# Nanobody substitutions at the surface of L-rhamnose mutarotase

A tryptophan on a β-strand is the most distinctive residue of this site on the target, L-rhamnose mutarotase. Around it lie other strand residues and a helical flank that mixes nonpolar, amide and charged side chains.

Target sequence: MSRLALHSRLIAGTEQSYEREHARVWPELITVMRAAGIDDWSIWRSGRDLFHLVECDDYEAAVARLADDPVDQRWQQHMSRFVEGFAQNADGGRTLRHVWTMSEQLG

Starting nanobody sequence: QLQLVESGGGLVQAGGSLRLSCTASGSANVLGWFRQGPGKEREFVASISVSDGTTYYVDSVKGRFTISRDNAKNTLYLQMNSLKSEDTAVYYCAAWNRKPPLVEWHWGKGTRVTVSS

Predicted complex (target, then binder):
């Protein structure tokens, strides 16, 4: 099982609205996310910055499957009022650069 | 390649109307308008879903602005009625893509709307 980290940024002034919308994420969205191959998704906020930890073996394939799903499309429009987008790192990538995992060292 | 070209901005008196247009080339899941007023951050104005036509508006423009699109011409519109001085901003056409690995807004270069009191 693979994990990846993402960094996204909120539109200014939407911080509380974003948190309210995640108080109970739509059960039907969770169902389609898991069917697409996403095992878990955690989100942390600091100011306008969001940090995501996603457990998924093939994230690009999972998102491709979700992109055509009507539930995900409705959720994406709903969230697009609050989210500006994902930050790019210096290499143009959108995932955070992985540095260290304790269990991989112990292995 | 997604490309967004806005037009229709200008100077208008308070209470007046303008219609903004945007030619969008490429695919998107959501089309929308943002604006950035003097000294302010860019803010969401309105969006429309490509798949089912569902719209959202920021509260400050509800009942005054209407977002619409013409699928045959790949054109997005923002009809702005009952304009107020606080509507003065650069207005950006925007497209949201759900393509891996990215989920983000892409903006055009903008068109200026000035509402004189």
């Amino acid at each position: 099982m693979s994990r990846l980290a993402l960094h996204s940024r909120l539109i200014a002034g939407t911080e509380q609205s974003y948190e309210r919308e995640h108080a109970r994420v739509w059960p039907e969205l969770i169902t389609v996310m898991r069917a697409a191959g996403i095992d878990d998704w955690s989100i942390w906020r600091s100011g306008r910055d969001l940090f995501h930890l996603v457990e998924c073996d093939d994230y690009e394939a999972a998102v491709a499957r979700l992109a055509d799903d009507p539930v995900d499309q409705r959720w994406q429009q709903h969230m697009s009022r609050f989210v500006e987008g994902f930050a790019q790192n210096a290499d143009g990538g959108r995932t955070l650069r992985h540095v260290w995992t304790m269990s991989e060292q112990l292995g | 390649q997604l490309q967004l070209v806005e037009s229709g901005g200008g100077l208008v008196q308070a209470g007046g109307s303008l219609r903004l247009s945007c030619t969008a080339s490429g695919s998107a899941n959501v089309l929308g308008w943002f604006r950035q007023g003097p000294g302010k951050e860019r803010e969401f104005v309105a969006s429309i879903s490509v798949s089912d036509g569902t719209t959202y508006y920021v509260d400050s423009v509800k009942g005054r602005f209407t977002i619409s699109r013409d699928n045959a011409k790949n054109t997005l519109y923002l009809q702005m009625n009952s304009l107020k001085s606080e509507d003065t901003a650069v207005y950006y056409c925007a497209a949201w893509n759900r393509k891996p690995p990215l989920v983000e807004w892409h903006w055009g270069k903008g068109t200026r709307v000035t509402v004189s009191s």

All structures and outcomes here are computed predictions, not measurements, and real binding may differ. Numbering is sequential along each chain and follows no antibody scheme. Each step modifies the incumbent, the best binder so far, and is compared with it.

In the starting model, the binder's third complementarity-determining region (CDR3), from W96 through W105, supplies most of the interface. Binder V30 in CDR1 and binder S47, T54 and Y56 around CDR2 gather at target Q77.

## CDR3 along the helices and strand

Step 1 is W105Y, and the modeled complex is destabilized. Binder W105 lies against target S80 and E84, where a helix gives way to a strand, and hydrogen-bonds to the backbone of both. With tyrosine, the prediction finds no reliable placement for the binder, which suggests that a phenol cannot reproduce the indole's shape and bonding geometry. The starting design remains the incumbent.

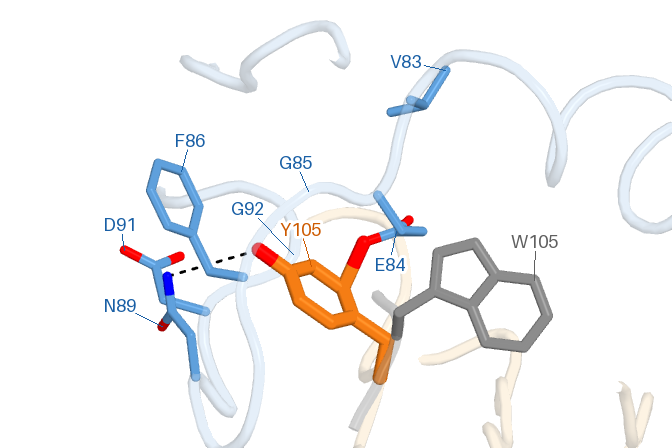
W105Y is shown near target V83, E84, G85 and F86, with the old side chain gray, the new one orange and target residues blue. In every panel, a dashed line is a polar contact in that particular model; the text counts only contacts that most of the models share.

Step 2, P100G/V103N, is likely an improvement. Binder P100 rests on target V63, whereas glycine only grazes target R94. Position 103 leaves target F86 for Q76, a plausible partner for an amide. The binder shifts, and W96 gains target M79 and a hydrogen bond to the Q76 backbone. Binder S49 replaces S47 and T54 in bonding to target Q77, while binder F44 leaves target R81. A more flexible, more polar loop may seat W96 better, but neither substitution is isolated. Both are carried forward.

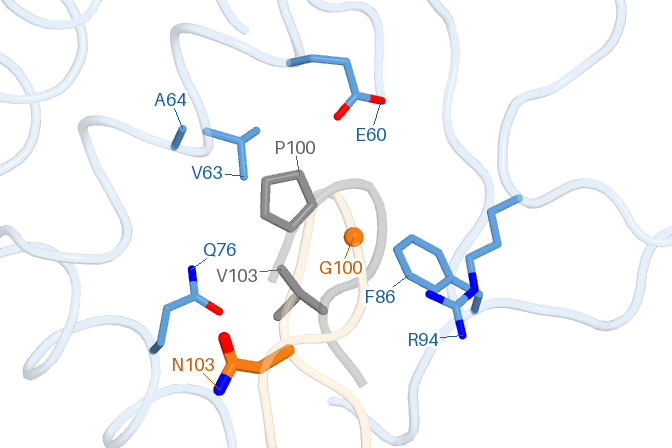
P100G/V103N is shown with target V63, Q76, F86 and R94.

The step 3 variant, G100P/P101G, has lower predicted affinity than the incumbent. The restored proline regains target V63, but position 101 gives up target Y59 and F86 and only brushes V63 and R94. Several starting contacts return, and binder W96 loses M79 and its bond to Q76. The order of glycine and proline thus appears to influence how the whole loop sits.

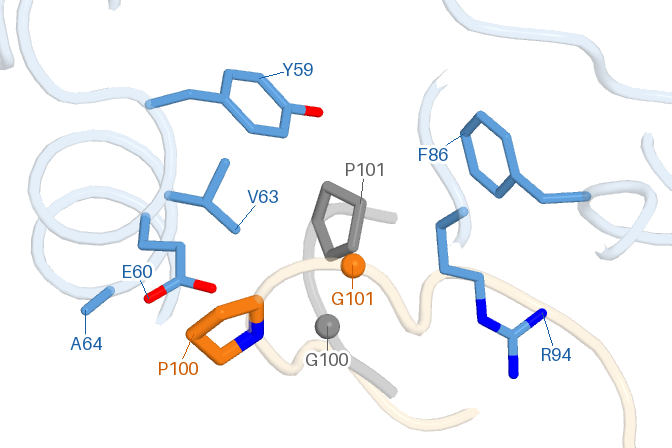
G100P/P101G appears beside target Y59, V63, F86 and R94.

## CDR1 beside target Q77

Judged against the incumbent, V30T in step 4 confers improved predicted binding. Valine lies against target Q77 and S80, while threonine makes only glancing contact with Q77. Elsewhere, binder K99 gains target F86, and N103 adds a backbone hydrogen bond with target Q76. Threonine keeps valine's branched shape but carries a hydroxyl, which may suit this polar helix face. T30 joins the incumbent.

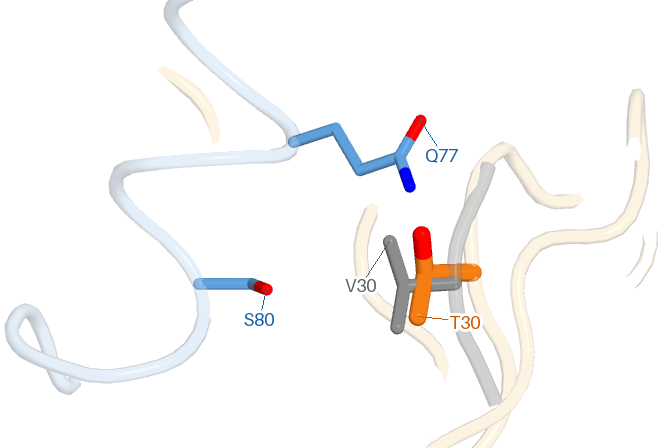
V30T is shown next to target Q77 and S80.

## CDR3 from target W41 to S80

With P101F/E104H applied in step 5, binding is presumably much reduced. Binder P101 nestles among target W41, Y59, V63 and F86, but phenylalanine lies against E60 instead. H104 keeps target G85 and reaches R94, yet lacks the glutamate's hydrogen bond to the F86 backbone. Binder W96 also loses target Q76, although N103 gains a bond there. Leaving the nonpolar patch is one plausible cost, but either substitution could be responsible.

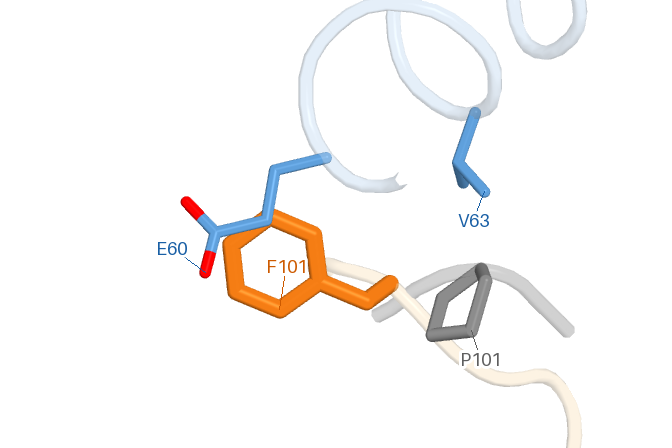
P101F is shown with target E60 and V63, with the old binder laid onto the new pose.

Step 6, L102I/N103T, is likely a setback. Binder L102 contacts target W41 and F86, whereas isoleucine contacts F86 and R94. T103 stays against target Q76 without the backbone hydrogen bond, and binder K99 and P101 both lose F86. Both new residues branch close to the main chain, which may restrict the loop's fit.

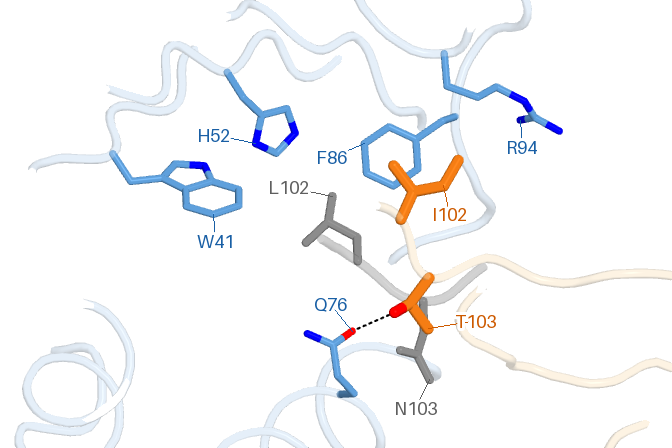
L102I/N103T appears among target W41, H52, Q76, F86 and R94.

The step 7 variant, R98L, has lower predicted affinity than the incumbent. Arginine touches target A67 and forms a salt bridge with D72, while leucine moves onto target Q73, Q76 and Q77. Binder K99 and P101 lose target F86, and P101 also loses Y59. In this loop, the new helix contacts apparently do not repay those losses.

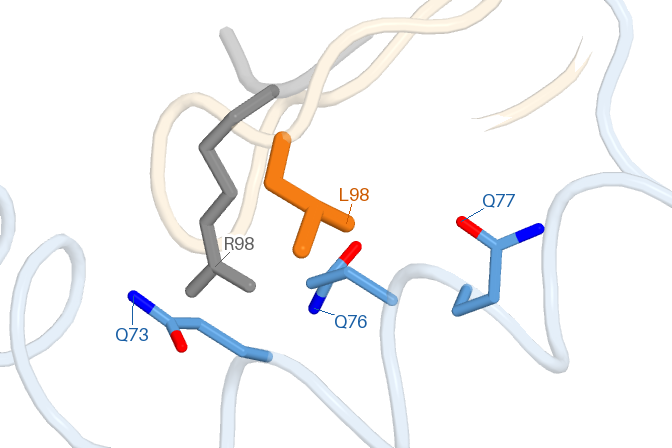
R98L is shown with target Q73, Q76 and Q77, with the old binder superimposed on the new pose.

When R98I/N103V is modeled in step 8, the complex is strongly destabilized. The pair removes the arginine that bridges to target D72 and the asparagine that sits against Q76. No dependable binding geometry emerges, so there are no new contacts to show which substitution costs more.

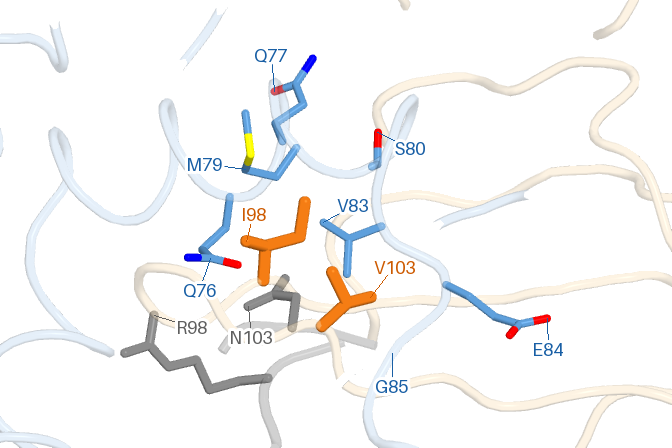
R98I/N103V is laid onto the earlier design's pose, near target Q76, Q77, M79 and S80.

Judged against the incumbent, W96F/W105F in step 9 confers greatly diminished predicted binding. Binder W96 spans target Q76, M79, S80 and V83, and both tryptophans hydrogen-bond to the target backbone. The variant's placement is uncertain. Phenylalanine is smaller and has no ring NH, so aromatic character alone seems insufficient at one or both positions.

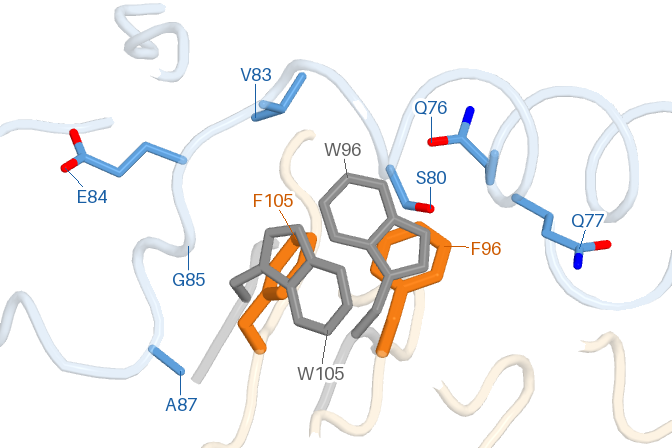
W96F/W105F is shown with target Q76, S80, V83 and E84.

With P101R/E104S applied in step 10, binding is presumably maintained. R101 keeps target W41, reaches M33 and L66, and forms a salt bridge with D72. S104 retains the hydrogen bond to the target F86 backbone but loses G85. Binder R98 gains target Q76, while L102 loses W41 and N103 loses its backbone bond to Q76. Arginine's long aliphatic stem and charged tip may offset these losses. The incumbent stays.

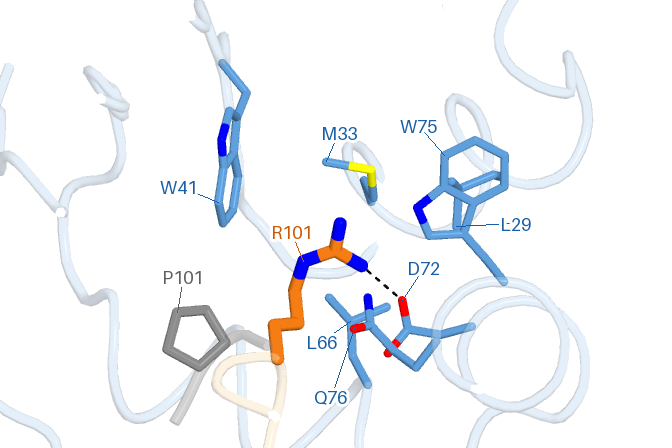
P101R appears among target M33, W41, L66 and D72.

## CDR1, CDR2 and CDR3 around the helical flank

The step 11 variant, T30N/R98I, has far lower predicted affinity than the incumbent. It replaces both the threonine that skims target Q77 and the arginine that engages A67 and D72. The model cannot place this binder with confidence. R98I is shared with step 8, but both times it has a partner, so its own effect is unresolved.

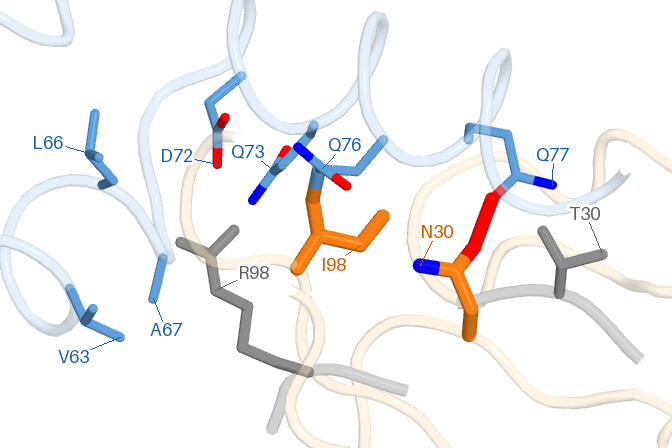
T30N/R98I is shown with target A67, D72, Q73 and Q77.

Step 12, P101V/W105Y, is likely a major setback. It alters both the proline on the target W41 patch and the tryptophan at target S80 and E84, and no trustworthy pose results. Step 1 makes W105Y a reasonable suspect, leaving the effect of valine unknown.

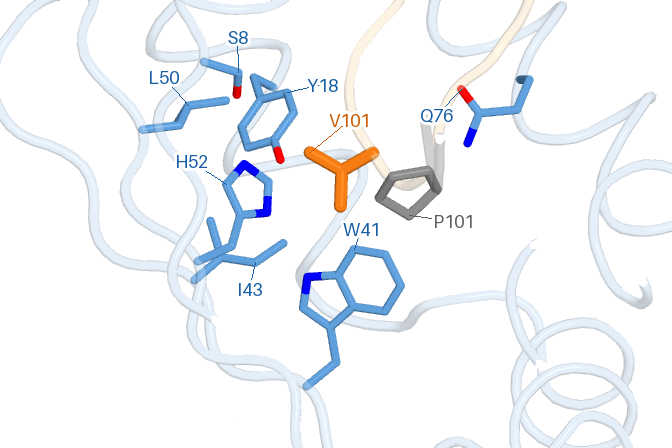
P101V is laid onto the earlier design's pose, near target W41, H52 and Q76.

When T30A/S51N is modeled in step 13, the complex is destabilized. A30, like threonine, only skims target Q77. Binder position 51 in CDR2, previously without a stable partner, now brushes target Q73. CDR3 gains contacts with target V63, Y59 and L6, but K99 loses target F86 and N103 loses its backbone bond to Q76. These mixed changes do not clearly explain the result.

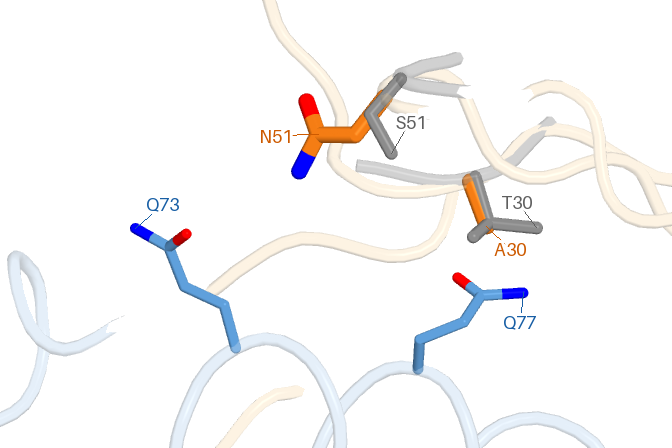
T30A/S51N appears beside target Q73 and Q77.

Judged against the incumbent, S51A in step 14 confers diminished predicted binding. Neither serine nor alanine holds a lasting contact with the target, and the only contact lost is between binder K99 and target F86. The hydroxyl might help shape CDR2, but the contacts do not establish a cause.

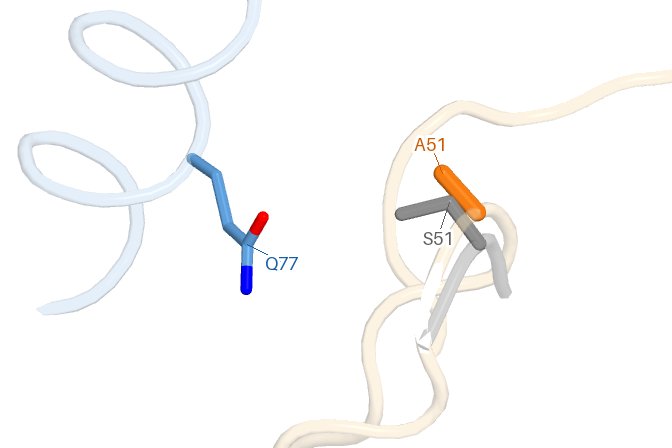
S51A is shown with target Q77.

## The base of CDR3

With W105Y applied to the current incumbent in step 15, binding is presumably much reduced. Tryptophan again supplies packing and hydrogen bonds at target S80 and E84, and tyrosine again leaves the pose unresolved. The substitutions accepted since step 1 do not appear to relieve the dependence on this indole.

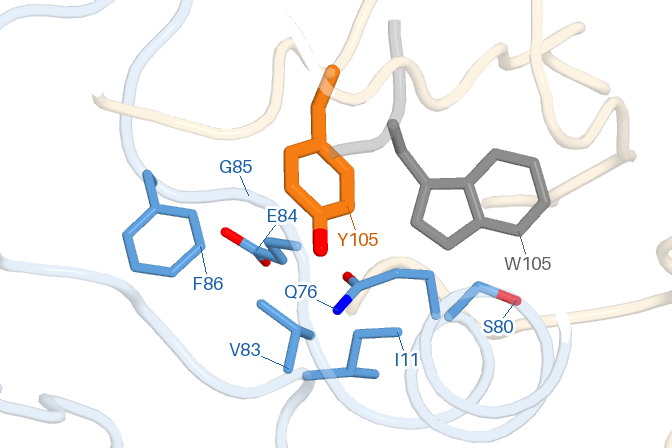
W105Y appears near target S80, V83, E84 and F86.

When E104Y/W105N is modeled in step 16, the complex is strongly destabilized. The original residues follow the target strand from E84 to F86 and hydrogen-bond to its backbone, whereas the variant has no reliable placement. Asparagine can donate a hydrogen bond but lacks the indole's broad surface, and an adjacent tyrosine apparently does not compensate.

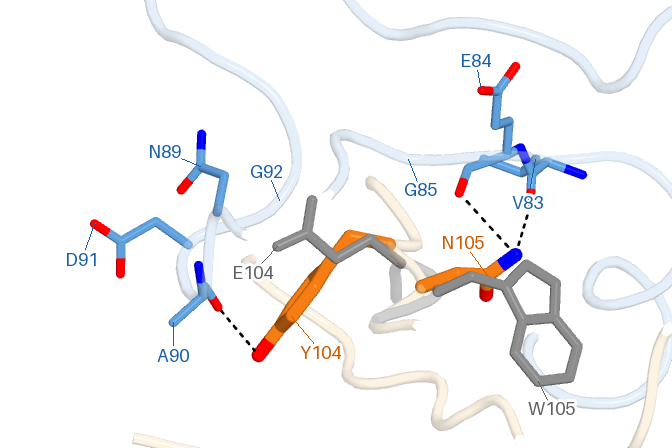
E104Y/W105N is shown with target V83, E84, G85 and N89.

Step 17, N97I/R98I, is likely an improvement. Binder position 97 has no persistent target contact before or after. I98 gives up target A67 and the D72 salt bridge to lie along Q73, Q76 and Q77, whose methylene groups offer nonpolar surface. Binder P101 gains target L66 and a backbone hydrogen bond with Q76, and L102 gains target L6. Binder F44, K99 and P101 lose target I11, F86 and Y59, respectively.

Because R98I fares badly in steps 8 and 11, its value seems to depend on the rest of the binder. I97 may favor a loop shape that accommodates it, although N97I is not tested alone. Both substitutions are carried forward.

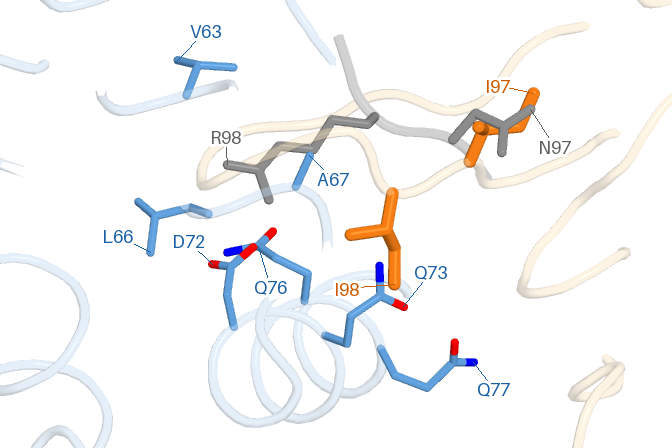
N97I/R98I appears with target L66, D72, Q73, Q76 and Q77.

The step 18 variant, W96H, has lower predicted affinity than the new incumbent. Histidine keeps only target S80, losing M79, V83 and Q76, including the backbone hydrogen bond. Binder N103 gains target V83, but I98 loses target Q73, and L102 loses L6 and W41. The smaller ring probably cannot span this stretch of helix, even though it can donate a hydrogen bond.

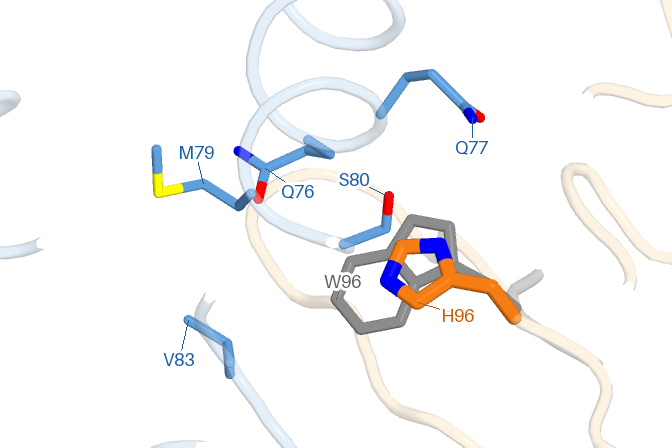
W96H is shown with target Q76, M79, S80 and V83.

## Target R81 and the strand surface

Judged against the incumbent, Y56H/L102Y in step 19 confers diminished predicted binding. Binder H56 keeps contact with target R81 and adds a hydrogen bond to it. Y102 retains target L6 and F86 but exchanges W41 and H52 for R94. Binder P101 loses target L66 and its bond to Q76, and I98 loses Q73. Tyrosine may fit this surface less well than leucine, though the two substitutions are not separated.

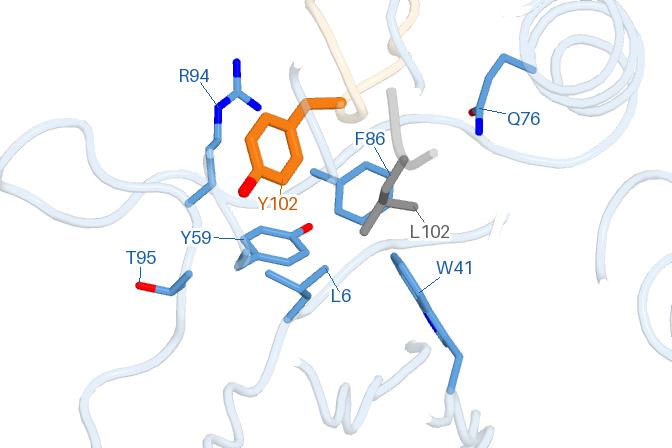
L102Y appears among target L6, W41, F86 and R94.

## The whole interface

The best design is the incumbent from step 17, V30T/N97I/R98I/P100G/V103N. It is predicted to bind far better than the start, and its interface is modeled with confidence.

Final nanobody sequence: QLQLVESGGGLVQAGGSLRLSCTASGSANTLGWFRQGPGKEREFVASISVSDGTTYYVDSVKGRFTISRDNAKNTLYLQMNSLKSEDTAVYYCAAWIIKGPLNEWHWGKGTRVTVSS

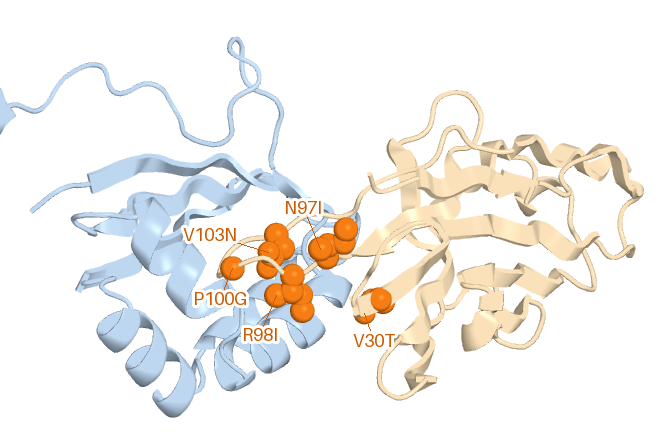
The whole final complex is shown with the target pale blue, the binder pale orange and side chains that differ from the start as orange spheres.

The predictions favor a CDR3 anchored by tryptophans at 96 and 105, which combine broad packing with hydrogen bonds to the target backbone between Q76 and E84. Between them, compact nonpolar P101 and L102 cover the patch formed by target L6, W41, H52, V63, L66 and F86. Binder N103 offers a polar partner to target Q76, and E104 lies along the strand and pairs with target R94. G100 is favored together with N103, and I98 together with I97. Arginine at 101 is tolerated alongside serine at 104.

Outside CDR3, the models favor threonine at 30, which hydrogen-bonds to target Q77 in the final complex, and serine at 51. Binder F34, Y56 and W107 rest on target I11, R81 and E84, respectively, while binder E41 forms salt bridges with target R9 and R48.

The predictions argue against shrinking either anchoring tryptophan, or replacing R98 with an aliphatic residue while N97 remains. On evidence from paired substitutions only, they also disfavor glycine or phenylalanine at 101, isoleucine or tyrosine at 102, and β-branched residues at 103.